# Matching a nanobody to the strand face of a bacterial UPF0434 protein

A tyrosine on a strand gives this target's binding site its character: an aromatic ring with acidic side chains close by, so a binder here meets both a greasy surface and negative charge. The target is UPF0434 protein EVA88_01290, a bacterial protein, and the binder is a nanobody (VHH). All structures and outcomes below are computed predictions; no assay stands behind them.

Target sequence: MNDATEQDKPIHAPSATPASASAVEPSMLELLVCPLTKTTLYFDRDAQELVSEQAGLAFPIRQGIPILLVEEARRV

Starting binder sequence: QVQLVESGGGLVQAGGSLRLSCTASGYTYPVFNEAWYRQAPGKERELVAAIRSGGSTTYADSVKGRFTISRDNTKNTVSLQMDSLKPEDTAVYYCNAIELNRAERTIDRFWGQGTQVTVSS

Folding the sequences together gives this model.
Amino acid sequence: MNDATEQDKPIHAPSATPASASAVEPSMLELLVCPLTKTTLYFDRDAQELVSEQAGLAFPIRQGIPILLVEEARRV
Amino acid sequence: QVQLVESGGGLVQAGGSLRLSCTASGYTYPVFNEAWYRQAPGKERELVAAIRSGGSTTYADSVKGRFTISRDNTKNTVSLQMDSLKPEDTAVYYCNAIELNRAERTIDRFWGQGTQVTVSS
């Protein structure tokens, strides 16, 4: 029972749910392209990378910042 | 669900050969690439070879000329032919696959359980 008394609580704000901080926003992806091929990039959440399908490269994301430099990319 | 099952590992003497196979099932999105990685004791997992859906291949420098990756689309099998094996090739070998979700601009990465390759001198 006692879960329901105080700690079930409170929906205080009518606010929207905050966006997940762990994902690159989809609108940002539309602005980013592979520096070699100028094609779209695919987000790999587990590796924290942006993958260029055409180039076969994965660009790192460090501290939420995409590093779109070929010399920093790894082959995929 | 995606499942990757490796086979073909074992013990072989230096200079010998092994063929690893990885059979995949359960893909729901287009496959971007499939690859073999390996991890030796005390070392990080490293890429050995990859094959993209269009057929182009990539190899680690340490295995070029000795290892060949290939894909059989009718059996959903990716193979790694390993020739001229050396003791430093001793590792657990993992199959890896990447699916592309074009609508979400995301990928999903999958791993097999691994197969041990041991090369004795």

Residues are numbered sequentially along each chain shown, so binder numbers do not follow an antibody scheme.

The tyrosine is the target's Y42. In the starting model, the binder's CDR3 does most of the work around it. L100, R102 and I107 all pack against Y42, and R102 also forms a salt bridge with the target's E53. R105 and I107 pair backbone to backbone with the target's F43, while R109 forms a salt bridge with the target's D44. From CDR1, F32 packs against the target's V51, E53 and V76, and the N33 side chain hydrogen-bonds to the backbone of V76. In CDR2, T58 packs against the target's R75, and the backbone of Y59 hydrogen-bonds to that same residue.

Each trial below is compared with the working design, meaning the best binder so far.

## Trial 1: L100W

L100W in the binder, when compared with the working design, is predicted to produce equivalent binding. The working design keeps L100.

Position 100 is in CDR3, where leucine packs against the target's Y42 and E53. Tryptophan keeps both contacts, reaches the target's V51 and adds a hydrogen bond to E53. Meanwhile, the binder's F32 loses its own packing on V51. A likely reading is that the bulky ring gains surface partly at a neighbor's expense.

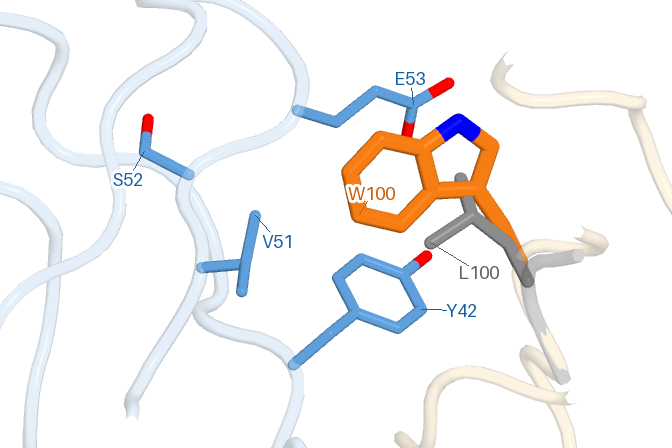
Close-up of L100W, with the old side chain in gray, the new one in orange and the target's Y42, V51, S52 and E53 in blue. The close-ups each come from a single predicted structure, whose polar contacts are dashed; the description keeps to bonds found in a majority of the models.

## Trial 2: I107L

The mutation I107L is flagged as probably tighter than the working design, by a plain margin. L107 is carried forward.

Position 107 lies in CDR3, beside the target's strand. Isoleucine packs against the target's Y42 and D44 and pairs through its backbone with F43. Leucine keeps all of this and also packs against the target's V51. The two side chains are equally greasy but differently branched, so the gain probably comes from a better fit to the hydrophobic surface.

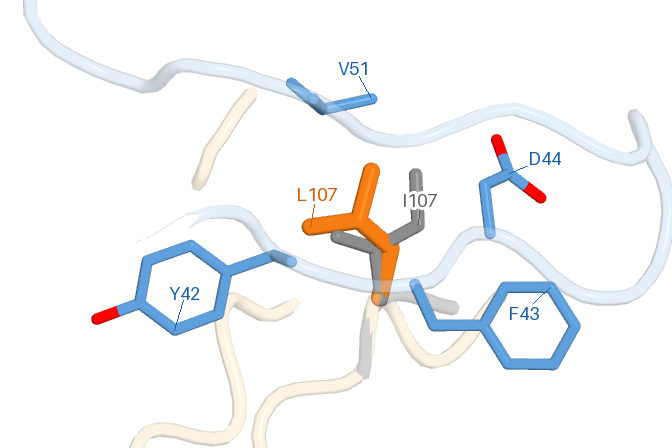
Close-up of I107L with the target's Y42, F43, D44 and V51.

## Trial 3: R109K

The R109K variant, modelled in complex with the target, is seemingly a stronger binder, again by a plain margin. K109 joins the working design.

Position 109 is near the end of CDR3. In the working design, R109 forms salt bridges with the target's D44 and D46 and packs against D46, but it also sits close to the positively charged R74 of the target. Lysine keeps both salt bridges without that like-charge contact, which may explain part of the gain. The pose also shifts: the binder's R105 now packs against the target's L29, while R102 loses its salt bridge with E53.

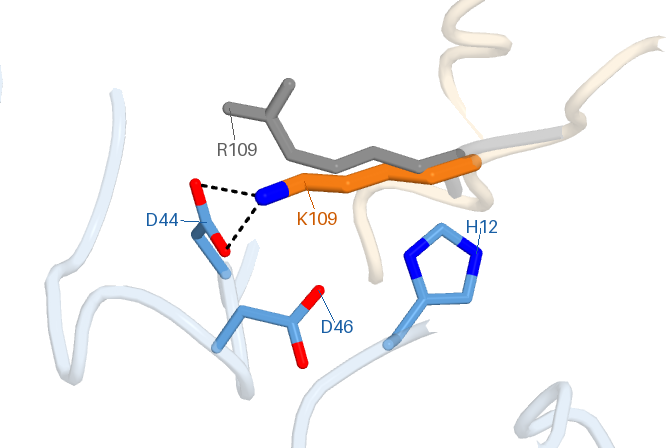
Close-up of R109K, with the old binder laid onto the new pose, showing the target's H12, D44 and D46.

## Trial 4: L107T

Per the modelling, L107T appears to compromise binding, and severely. The working design keeps L107.

Threonine retains the contacts listed for leucine: packing on the target's Y42, D44 and V51, and backbone pairing with F43. The pose moves, however. The binder's K109 loses its salt bridge with the target's D46, while N33, Y37 and I98 gain contacts with the target's V76 or R74. Threonine is smaller and more polar, so it probably fills this greasy spot less well, although the contacts alone do not account for so large a drop.

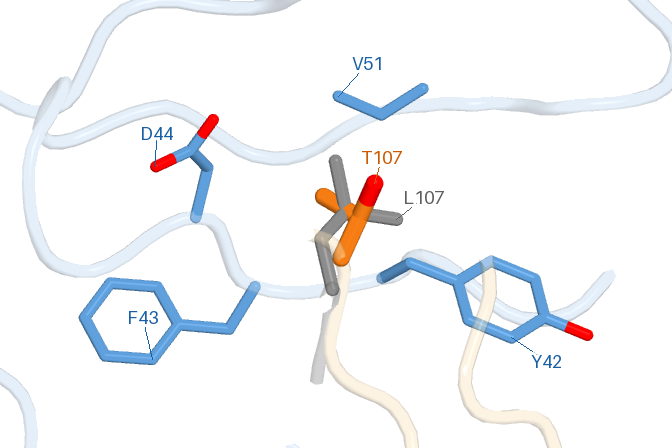
Close-up of L107T with the target's Y42, F43, D44 and V51.

## Trial 5: F32Y, L100I, N101Q

For the triple mutant F32Y, L100I, N101Q, target binding is predicted to be greatly diminished. None of the three mutations is kept.

In CDR1, F32 packs against the target's V51, E53 and V76; tyrosine holds only E53. In CDR3, isoleucine at 100 keeps leucine's contacts with Y42 and E53, and position 101 grazes Y42 with either side chain. Elsewhere in the shifted pose, the binder's R102 regains its salt bridge with E53, but L107 loses Y42 and K109 loses D46. The added hydroxyl of Y32 may sit poorly against a greasy surface, but with three changes made together, the blame cannot be assigned.

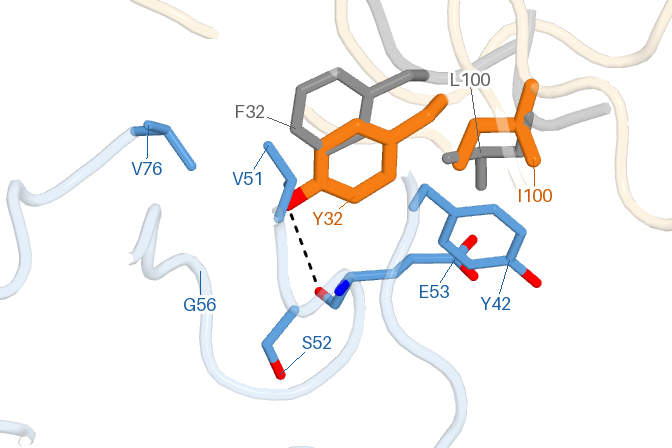
Close-up of F32Y and L100I with the target's Y42, V51, S52, E53, G56 and V76.

## Trial 6: L107N

L107N in the binder, when compared with the working design, is predicted to produce much looser binding. L107 stays.

Leucine here packs against the target's Y42, D44 and V51 while its backbone pairs with F43. With asparagine, the model does not settle on a trustworthy placement, so there are no new contacts to compare. The simplest inference is that a polar amide poorly replaces an oily side chain at this position.

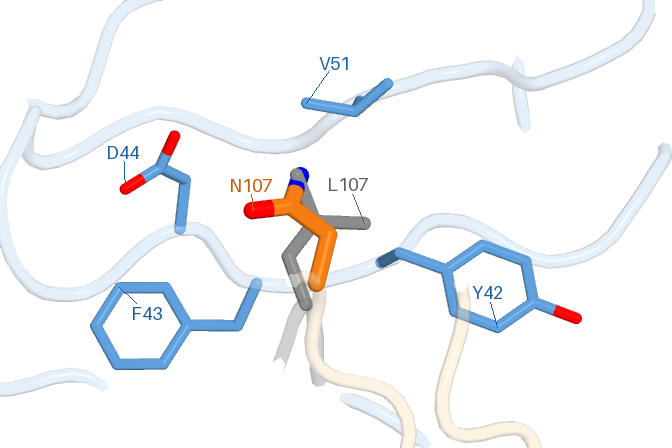
Close-up of L107N with the target's Y42, F43, D44 and V51.

## Trial 7: L100F

The mutation L100F is flagged as probably much looser than the working design, which keeps L100.

Phenylalanine still packs against the target's Y42 and E53, just as leucine does. The change appears next door: the pose shifts, and the binder's F32 loses its packing on the target's V51 and E53. The flat, rigid ring may crowd F32. The equivalent result for tryptophan at this position came in an earlier version of the design, so aromatic size alone is not a safe explanation.

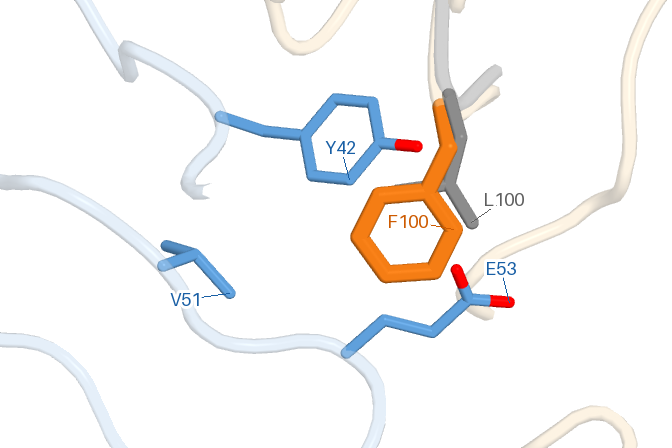
Close-up of L100F with the target's Y42, V51 and E53.

## Trial 8: T106D

The T106D variant, modelled in complex with the target, is seemingly a weaker binder, by a plain margin. T106 remains.

Position 106 sits in CDR3 between two residues that pair with the target's F43. Threonine makes only glancing contact with the target's Y42 and F43. Aspartate packs against F43 and gains a salt bridge with the target's R45, yet the neighboring L107 loses its packing on V51. The new charge pair probably does not repay the disturbance to that greasy contact.

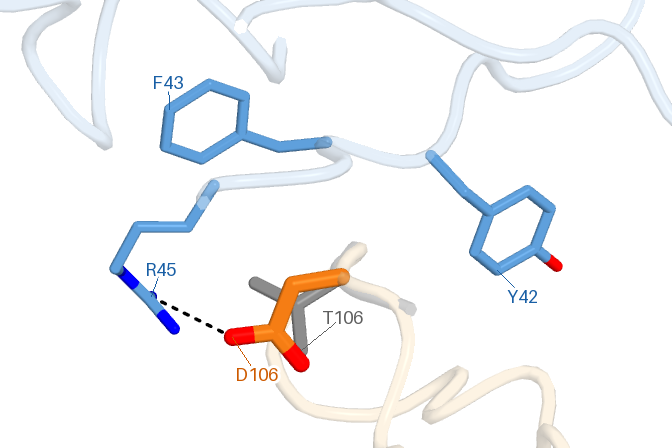
Close-up of T106D with the target's Y42, F43 and R45.

## Trial 9: L100A

Per the modelling, L100A appears to compromise binding by a large margin. The working design is unchanged.

Leucine packs against both Y42 and E53 of the target; alanine reaches only Y42. The binder's F32 also loses its packing on the target's V76. Alanine's short side chain probably leaves too little surface to fill the space that leucine occupies.

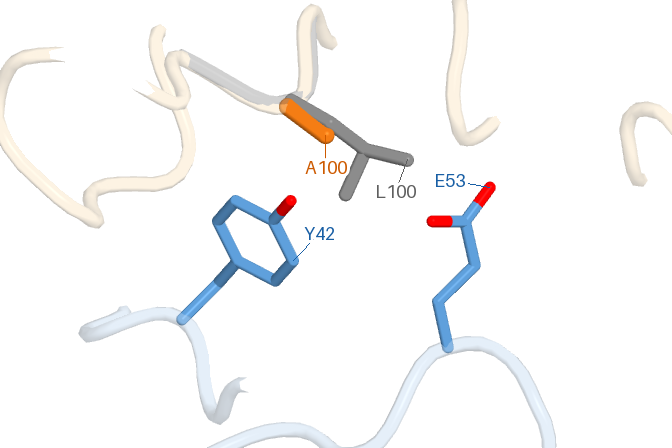
Close-up of L100A with the target's Y42 and E53.

## Trial 10: K109A

For the mutant K109A, target binding is predicted to be greatly diminished. K109 stays in place.

Lysine forms salt bridges with the target's D44 and D46. Alanine has no charge to offer and makes no lasting contact with the target. The pose shifts as well, and the binder's R105 loses its packing on the target's L29. Losing the positive charge opposite two acids is the likely main cost.

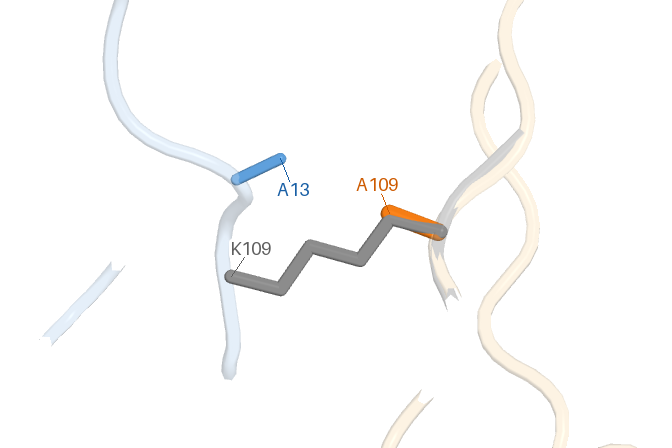
Close-up of K109A, with the old binder laid onto the new pose, showing the target's A13.

## Trial 11: R105G

R105G in the binder, when compared with the working design, is predicted to produce looser binding, by a plain margin. R105 is retained.

In CDR3, the R105 side chain hydrogen-bonds to the backbone of the target's L29 and packs against L29, E30 and T40. Its backbone also pairs with F43. Glycine preserves only the backbone pairing, and the pose shifts. Having no side chain to cover this part of the target is probably what costs the design.

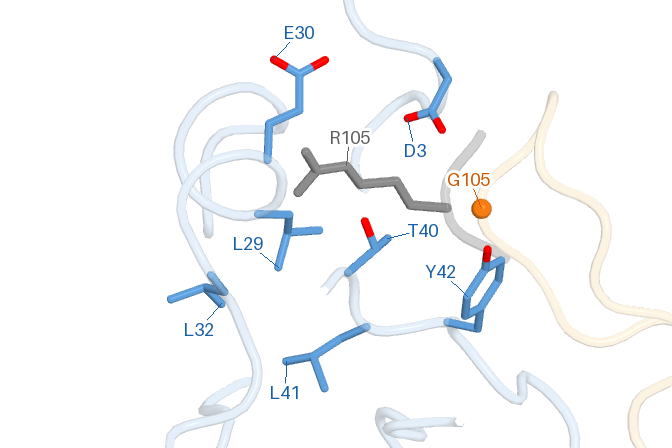
Close-up of R105G with the target's D3, L29, E30, L32, T40, L41 and Y42.

## Trial 12: F110T

The mutation F110T is flagged as probably indistinguishable from the working design, which keeps F110.

Position 110 follows the lysine at 109, at the end of CDR3. Neither phenylalanine nor threonine makes a lasting contact with the target. Swapping a large aromatic side chain for a small polar one therefore changes little at the interface, in line with the predicted result.

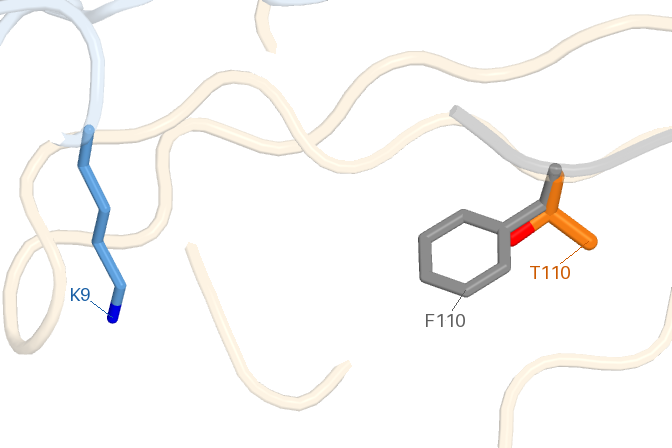
Close-up of F110T with the target's K9.

## Trial 13: I98V, N101D, R102E

The I98V, N101D, R102E variant, modelled in complex with the target, is seemingly a stronger binder, by a plain margin. All three mutations enter the working design.

All three positions are in CDR3. Position 98 has no lasting target contact before or after, and position 101 only grazes the target's Y42 either way. At 102, arginine packs against Y42, whereas glutamate barely meets it. The notable gain is in CDR2, where the binder's R52 forms a salt bridge with the target's E53. Removing a nearby positive charge may leave E53 freer to pair with R52, but the three changes arrive together and their shares remain unresolved.

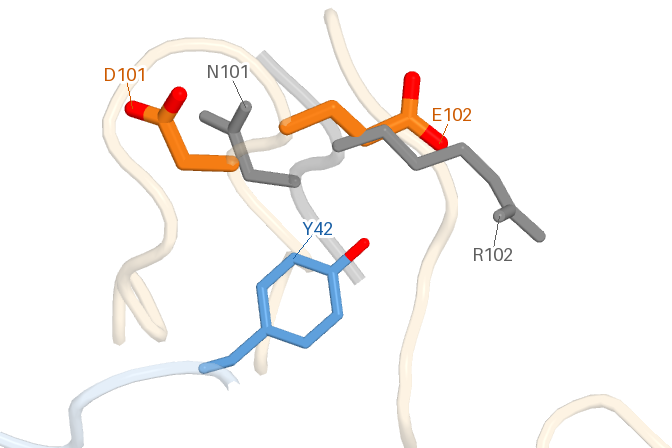
Close-up of R102E and N101D with the target's Y42.

## Trial 14: R52G

Per the modelling, R52G appears to compromise binding, by a plain margin. The working design keeps R52.

From CDR2, the R52 side chain hydrogen-bonds to the backbone of the target's E53 and V76, and it forms a salt bridge with E53. Glycine makes no lasting contact, and the pose shifts. The lost charge pairing with E53 is a reasonable explanation for the decline.

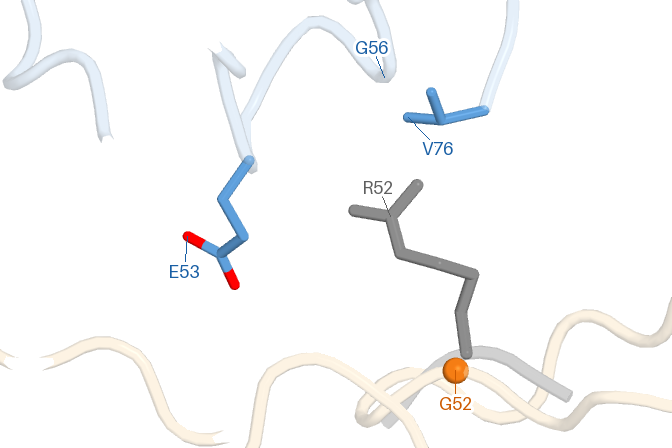
Close-up of R52G with the target's E53, G56 and V76.

## Trial 15: L107M

For the mutant L107M, target binding is predicted to be preserved. The working design still carries L107.

Methionine packs against the target's Y42, D44 and V51 as leucine does, adds packing on F43 and keeps the backbone pairing there. Both side chains are flexible, greasy and similar in size, which probably explains why one can stand in for the other.

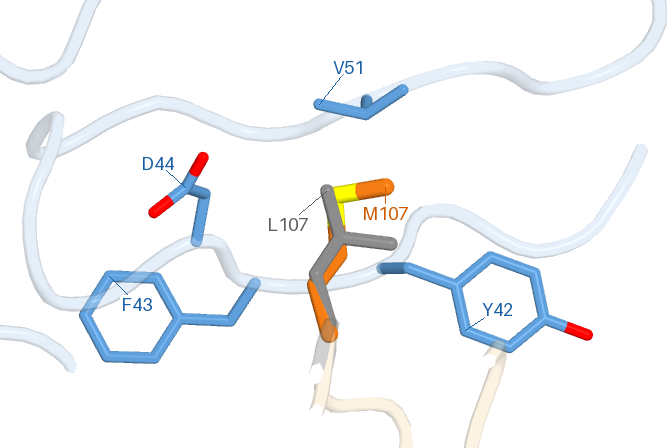
Close-up of L107M with the target's Y42, F43, D44 and V51.

## Trial 16: R105N

R105N in the binder, when compared with the working design, is predicted to produce equivalent binding. R105 is kept.

Asparagine gives up arginine's contacts with the target's L29 and E30 but still packs against T40, and its backbone still pairs with F43. The pose shifts. Since glycine at this position is predicted to be worse, a modest side chain touching T40 may be enough, without arginine's length or charge.

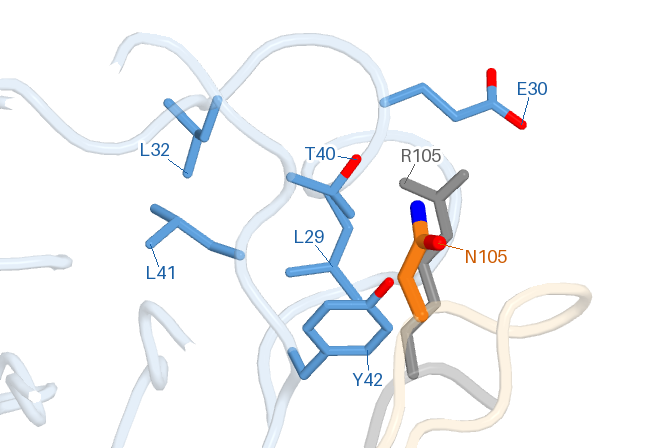
Close-up of R105N with the target's L29, E30, L32, T40, L41 and Y42.

## Trial 17: E104R

The mutation E104R is flagged as probably indistinguishable from the working design, which retains E104.

In CDR3, E104 only brushes the target's L29. Arginine reverses the charge and lies close to the target's R45, also positive, while the pose shifts. Some repulsion might be expected, but none shows in the predicted outcome, and the contacts do not explain why.

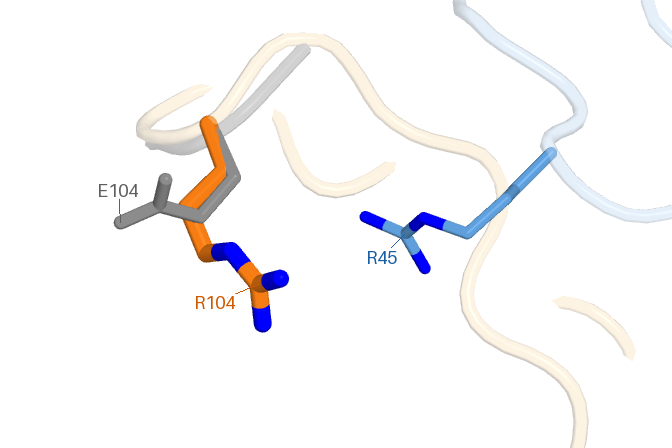
Close-up of E104R with the target's R45.

## Trial 18: E102R

The E102R variant, modelled in complex with the target, is seemingly a weaker binder, by a plain margin. E102 stays.

Glutamate barely meets the target's Y42. Arginine packs against Y42, hydrogen-bonds to it and forms a salt bridge with E53. In exchange, the binder's R52 loses its salt bridge with E53 and its hydrogen bond to the backbone of V76. The two arginines probably compete for the same acid, so the extra contacts at 102 bring no net benefit.

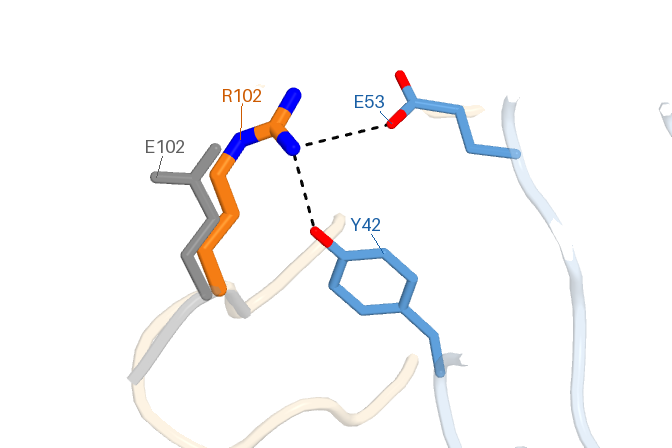
Close-up of E102R with the target's Y42 and E53.

## The final design

The best design overall is the one that emerges from trial 13. It differs from the starting binder by I98V, N101D, R102E, I107L and R109K, and it is predicted to bind far better than that binder. Its modelled interface is a confident one.

Final binder sequence: QVQLVESGGGLVQAGGSLRLSCTASGYTYPVFNEAWYRQAPGKERELVAAIRSGGSTTYADSVKGRFTISRDNTKNTVSLQMDSLKPEDTAVYYCNAVELDEAERTLDKFWGQGTQVTVSS

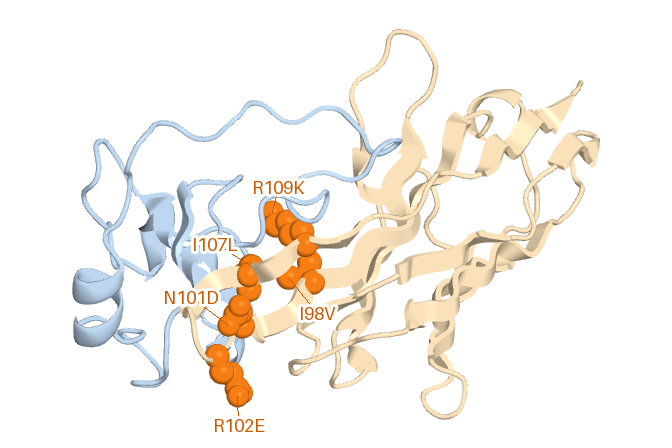
The whole final complex, with the target in pale blue, the binder in pale orange and the side chains that differ from the start shown as orange spheres.

## What this target wants from a binder

The predictions favor a greasy CDR3 center flanked by well-placed positive charges. Position 107 carries much of the interface, against the target's Y42, D44 and V51. Leucine and methionine appear interchangeable there, isoleucine is weaker than leucine, and polar threonine or asparagine is predicted to be very costly.

Position 100 needs a side chain that fills the space by Y42 and E53 without disturbing F32. Leucine serves well, while alanine and phenylalanine look far worse. Tryptophan matches leucine, but only in the starting design, and isoleucine is untested on its own. F32 itself packs against V51, E53 and V76 and seems worth keeping, though its replacement by tyrosine was tried only alongside other changes.

Position 109 wants a positive charge facing the target's D44. Lysine is favored over arginine, and alanine is predicted to be very costly. In CDR2, R52 is favored over glycine, as it pairs with the target's E53. With R52 in that role, glutamate at 102 is favored over arginine; the separate effects of I98V and N101D remain unknown.

At 105, arginine and asparagine look equivalent and glycine worse, so some side chain seems useful beyond the backbone pairing with F43. Positions 104 and 110 tolerate the changes tried. The main things to avoid are polar or undersized side chains in the greasy center, loss of the charge at 109, and new charged contacts, such as aspartate at 106 or arginine at 102, that come at the expense of contacts already in place.